A binder for this site on a bacterial DUF4279 domain-containing protein has to cover a chemically mixed surface. The target's strands carry tyrosines, phenylalanines and other nonpolar side chains, with glutamates and lysines scattered among them. Burying the oily groups is generally favorable, but a charge that loses its water needs a new partner in return.

The starting design was a helical minibinder of 83 residues, and each variant was made from the best design so far, called the baseline. All structures and all shifts in binding described here were computed, and none was checked by experiment.

Target sequence: MLNNSIEVTFYMESNDYINMREIDKILNIKNAEFYSKGDLFTSPNKKVQFIIEHSYYSFGIDKEENLNEKINKIMQKIEDIKKNLNYIFKKYKLNKELIIYSWANDEATREYKISLKQIQLLSELGIELKIIHYNI

Starting binder: GEEAERAFALFLRVRKTEAGRRVEQYVQAGADTSPRSQRIFMANFVEVGRKLSDEEVQLLADLLVENFGVDREFMARVVARVR

Backbone model:
């Protein structure tokens, strides 16, 4: 946790109801996290409940130690499902973000490389890039 | 009790921000202990906590541990980083 690291996550979200189970059937991504607006969430101890206010679907890269390998793997995953994403993004109004979480101390230089081809892919799909840098 | 109601009201207020929404999503995903999930949660909880009083941070943390299954020792480490 305290060592230099990154995590990458792709998010798609809406203020409207979207049946995210249907999106998961289309994408079939292992370990995707999703809920639809209006779903009832019940806490594990069943004492607290609330209504989900935003439809969302997200996934990331669970394995990898190398900074750029995680970026390259999530980008490759997005490219692999590009056709299905295009279909979904035409059908639903979604806010779409690729988020890179970075933990580093100020004593080390870290490089985040996103190739021209990767930038083009994000642009074509209308996916915004967000980098959140956390100093340890 | 009354603290539980205050904590839940705080949670509902916090989830209206983007960082708070990511905290809520960690809970919705089952508060798993994988390093990836915990790192993402920590970044977002620290962002949320910078805008809360020390009492509010602890109240929210207690809610997450006691009701949403967030690991107690992990949560304590996260709270210490809000400062």

F8Q/R22L ranked far worse than the starting design. Binder F8, in helix 1, had rested against target V48 and F50, while R22, in helix 2, had touched target Y11 and formed a salt bridge with target E13. The variant could not be placed reliably on the target, so there were no new contacts to inspect. Either change, or both, could have been responsible.

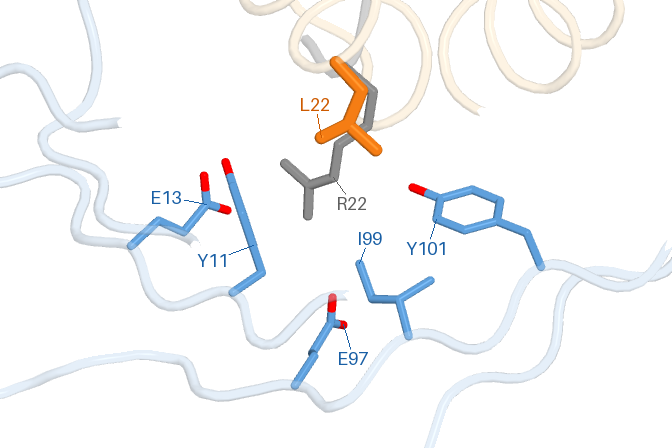
R22L is shown near target Y11, E13 and Y101, with the old side chain in gray, the new one in orange and target residues in blue. Dashes in these pictures mark polar contacts in a single prediction; the text follows the consensus of the predictions, so the two can differ.

E24Q came out ahead in the prediction and became the baseline. This helix 2 residue lay against target F50 as either glutamate or glutamine. The two are similar in shape, so a likely explanation is that a neutral amide costs less to bury beside an aromatic ring than a carboxylate does. Elsewhere, binder R36 gained a salt bridge with target D62.

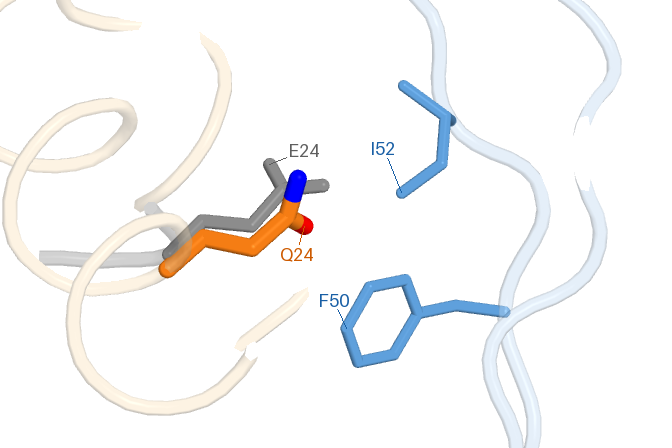
E24Q is shown beside target F50 and I52.

R81Y ranked about level with the baseline and was not kept. In helix 5, the arginine had hydrogen-bonded to the backbone of target N135 and touched target I136, whereas the tyrosine found no stable partner. Those contacts apparently contributed little, although a new salt bridge between binder R36 and target E7 may have offset their loss.

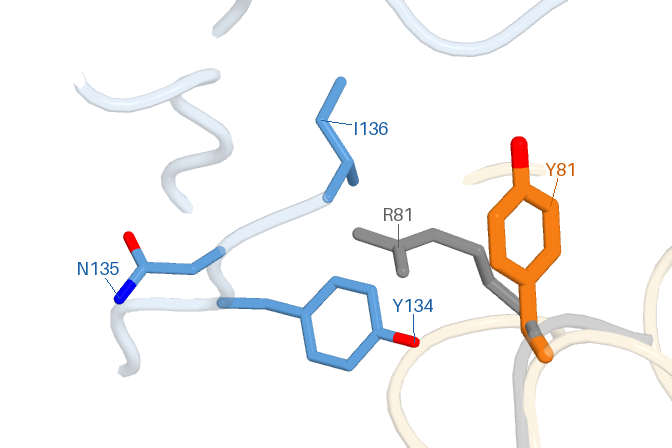
R81Y is shown with target Y134, N135 and I136.

Q28L was predicted to bind more tightly and was carried forward. The glutamine, in helix 2, had sat among target Y35, F41, F50 and I52 and hydrogen-bonded to target Y56. Leucine kept those neighbors and the backbone hydrogen bond to target Y35, and it met Y56 through nonpolar contact instead. In a pocket this rich in rings, a hydrocarbon side chain was probably worth more than the lost hydrogen bond.

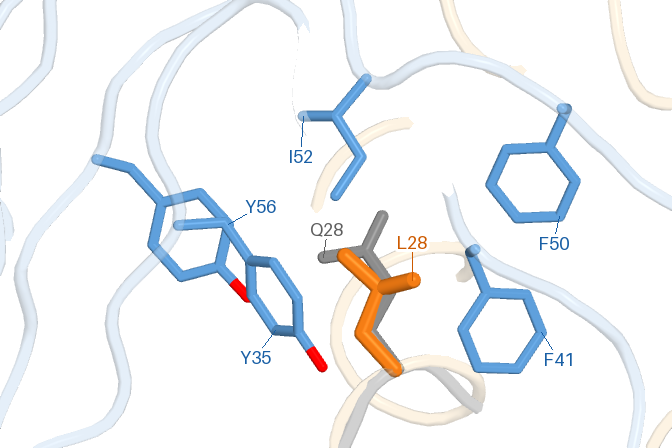
Q28L is shown among target Y35, F41, F50, I52 and Y56.

F8L/M42L ranked better, and both changes joined the baseline. The smaller L8 still reached target V48 but let go of target F50, which binder L12 now touched. In helix 3, L42 kept the methionine's contact with target L2 and lost the one with target W103. Helix 1 may have settled more comfortably around F50, but the benefit cannot be assigned to either change alone.

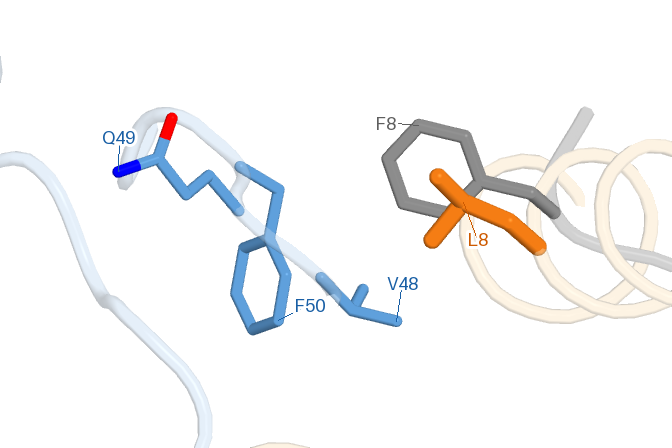
F8L is shown next to target V48, Q49 and F50.

L28W/R81F fell far behind in the prediction. W28 stayed in the aromatic pocket but lost touch with target F50, while F81 leaned on target I136, which the arginine had only grazed in this baseline. Binder R15 also lost its hydrogen bond to the backbone of target I51, and binder Q24 left target F50. Since an aromatic residue at 81 had been harmless earlier, the bulky tryptophan is the likelier cause, though it was not tested alone.

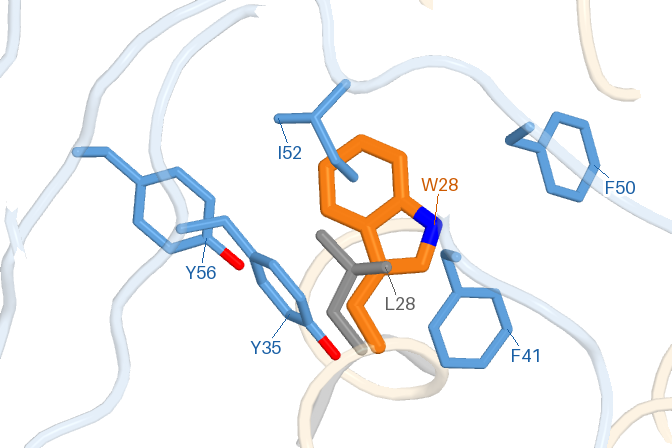
L28W is shown with target Y35, F41, F50, I52 and Y56.

With L28Q, the design was expected to be a weaker binder. Restoring glutamine brought back the hydrogen bond to target Y56, but binder L12 parted from target F50 and binder V27 from target F41. The comparison had now favored leucine in both directions, supporting the idea that this pocket prefers a nonpolar occupant of moderate size. L28 stayed.

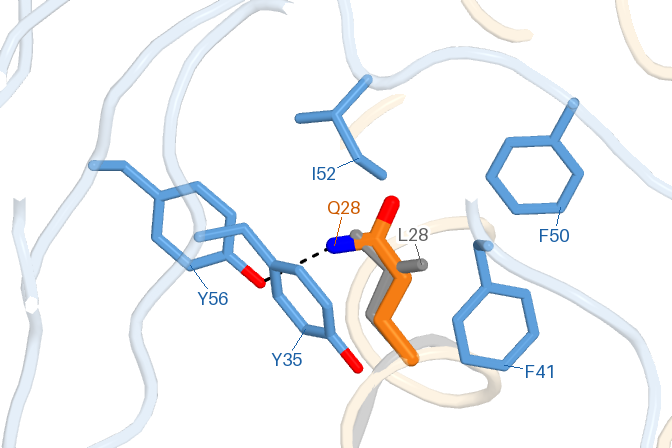
L28Q is shown surrounded by target Y35, F41, F50, I52 and Y56.

L42Y made no real difference to the ranking, so the leucine remained. The tyrosine preserved the contact with target L2 and also reached target I136. This position seemed to have room for a larger side chain without rewarding the extra contact.

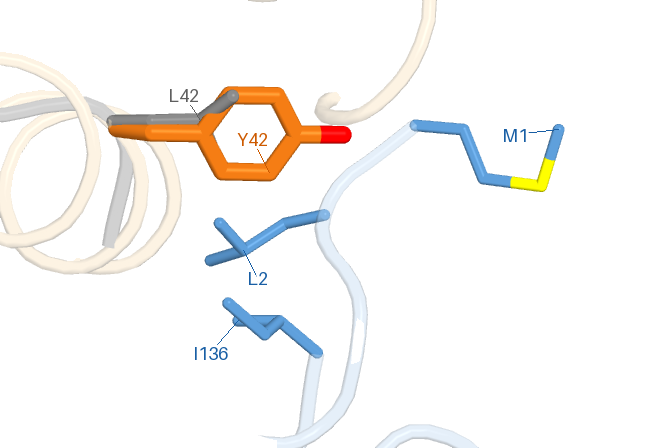
L42Y is shown near target M1, L2 and I136.

F11K was expected to reduce affinity sharply. Binder F11, in helix 1, had pressed against target F50, and the lysine only brushed that ring. Its neighbors suffered too, with L12 leaving target F50 and R15 losing its bond to the backbone of target I51. A flexible, charged side chain probably could not hold this nonpolar cluster together.

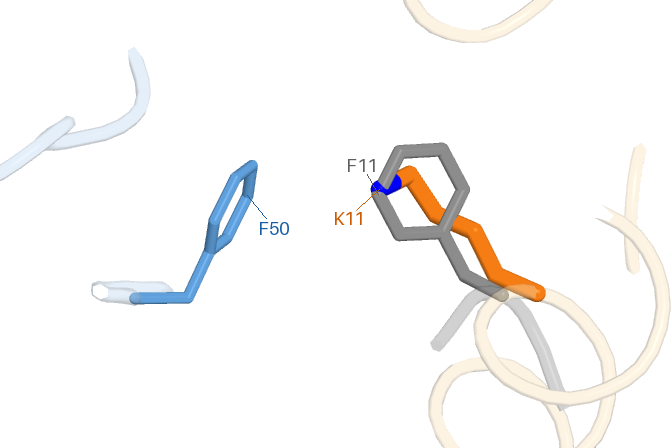
F11K is shown beside target F50.

L8M ranked worse than the baseline. Methionine retained the contact with target V48 and extended to target F50, as the original phenylalanine had. Farther away, hydrogen bonds from binder R22 to target Y101 and from binder N44 to target Y134 disappeared. The local contacts do not explain the result, but they show that touching more of the target need not help.

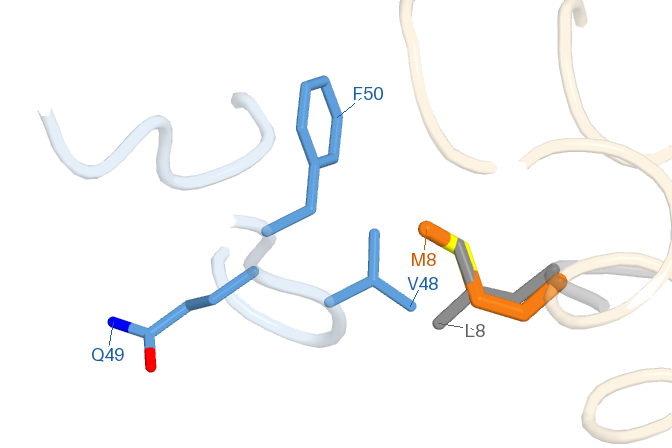
L8M is shown with target V48, Q49 and F50.

F11P was predicted to bind far more weakly. Proline made no lasting contact in place of the phenylalanine's with target F50. Binder E3 and A4 met that ring instead, while binder L8 and L12 lost their partners, suggesting that helix 1 had shifted. Proline lacks the backbone NH that a helix relies on, so it may have distorted the helix as well as removing the ring that lysine had also failed to replace.

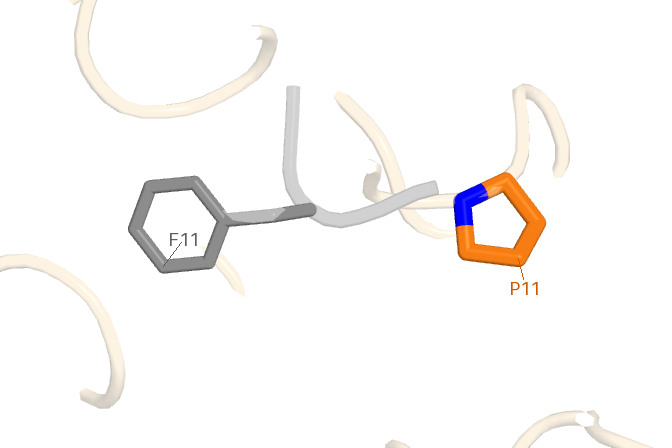
F11P is shown with the old binder laid onto the new pose and no target residue near enough to draw.

I40L left the prediction essentially unchanged and was not adopted. Both isomers sat against target E7 and Y101 from helix 3. With size and nonpolar character conserved, the position of the branch appeared to matter little.

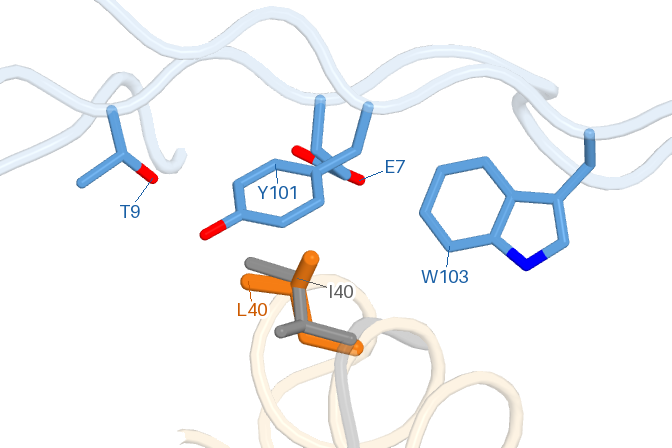
I40L is shown near target E7, T9, Y101 and W103.

K16M came out about even, and the baseline kept its lysine. That helix 1 residue had formed a salt bridge with target E53, which methionine hardly reached. However, binder R21 took up a salt bridge with E53 and binder Q24 hydrogen-bonded to it, so other polar groups may have covered the loss.

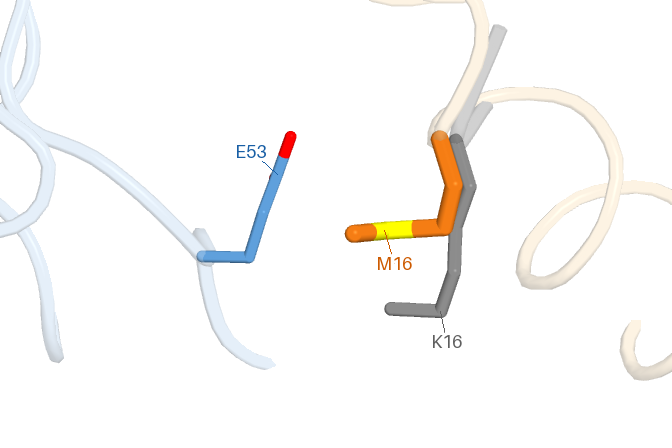
K16M is shown beside target E53.

R22H/L28Q ranked far worse. Histidine gave up the arginine's hydrogen bond to target Y101 and lay against target Y11, while Q28 again bonded to target Y56 as binder L12 and V27 lost their nonpolar contacts. L28Q alone had done less harm to the same baseline, so R22H appears to have added to the damage, at least in this combination. Histidine may be too short for the polar contacts that arginine could make.

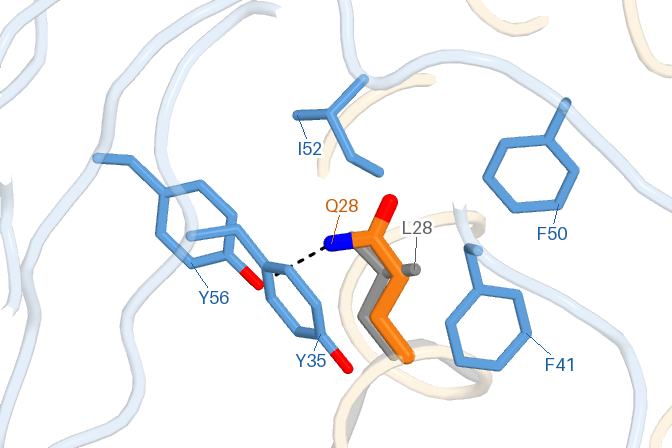
The L28Q change is shown among target Y35, F41, F50, I52 and Y56.

F68Y was expected to give a much weaker binder. In helix 4, either ring contacted target F41, S43, V48 and F50. The losses appeared in binder helix 1, where F11 and L12 came off target F50 and R15 lost its bond to target I51. The added hydroxyl may have been hard to accommodate in a snug, mostly nonpolar space, displacing the neighboring helix.

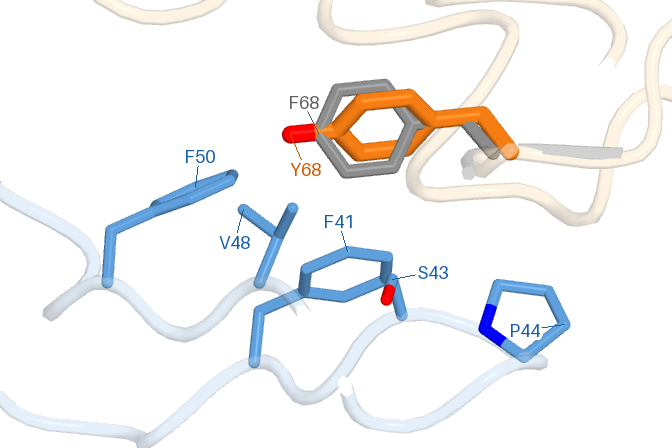
F68Y is shown with target F41, S43, P44, V48 and F50.

N67Y came out behind in the prediction. Like the asparagine, this helix 4 tyrosine touched target V48, and it also reached target K47. Meanwhile, binder R22 traded its hydrogen bond to target Y101 for contacts with target Y11 and E13. None of this offers a clear reason for the decline.

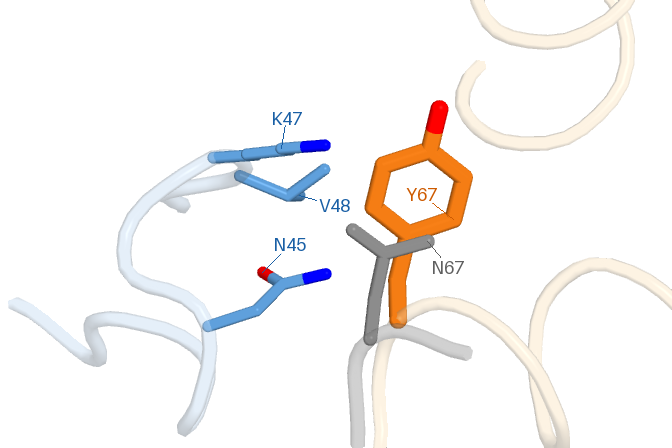
N67Y is shown near target N45, K47 and V48.

The best design overall therefore carried F8L/E24Q/Q28L/M42L. It ranked far better than the start, and its interface was modelled with confidence.

Final binder: GEEAERALALFLRVRKTEAGRRVQQYVLAGADTSPRSQRIFLANFVEVGRKLSDEEVQLLADLLVENFGVDREFMARVVARVR

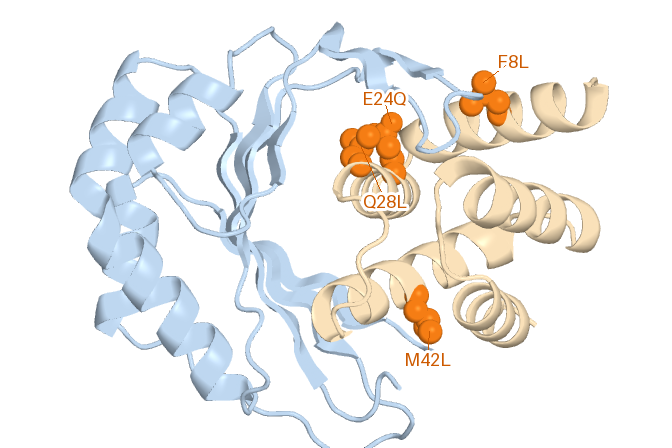
The whole final complex is shown with the target in pale blue, the binder in pale orange and the side chains that differ from the start as orange spheres.

For this target, the predictions favor a closely fitted, uncharged surface around target F41, V48 and F50. On the binder, that means phenylalanines at 11 and 68, leucine at 28 in the pocket bordered by target Y35 and Y56, glutamine over glutamate at 24, and leucine over methionine at 8. Around that core, arginine at 22 looks worth keeping. So does the bond from binder R15 to the backbone of target I51, which vanished in several of the poorest variants. Binder R36 and R39 supplied polar contacts around target E7, though neither they nor R15 were changed directly.

Binder positions 16, 40, 42 and 81 each tolerated a substitution without benefit. The predictions argue against lysine or proline at 11, tyrosine at 67 or 68, and glutamine or, probably, tryptophan at 28. Near the aromatic patch, they favor a side chain of matching size and polarity over one that simply reaches more of the target.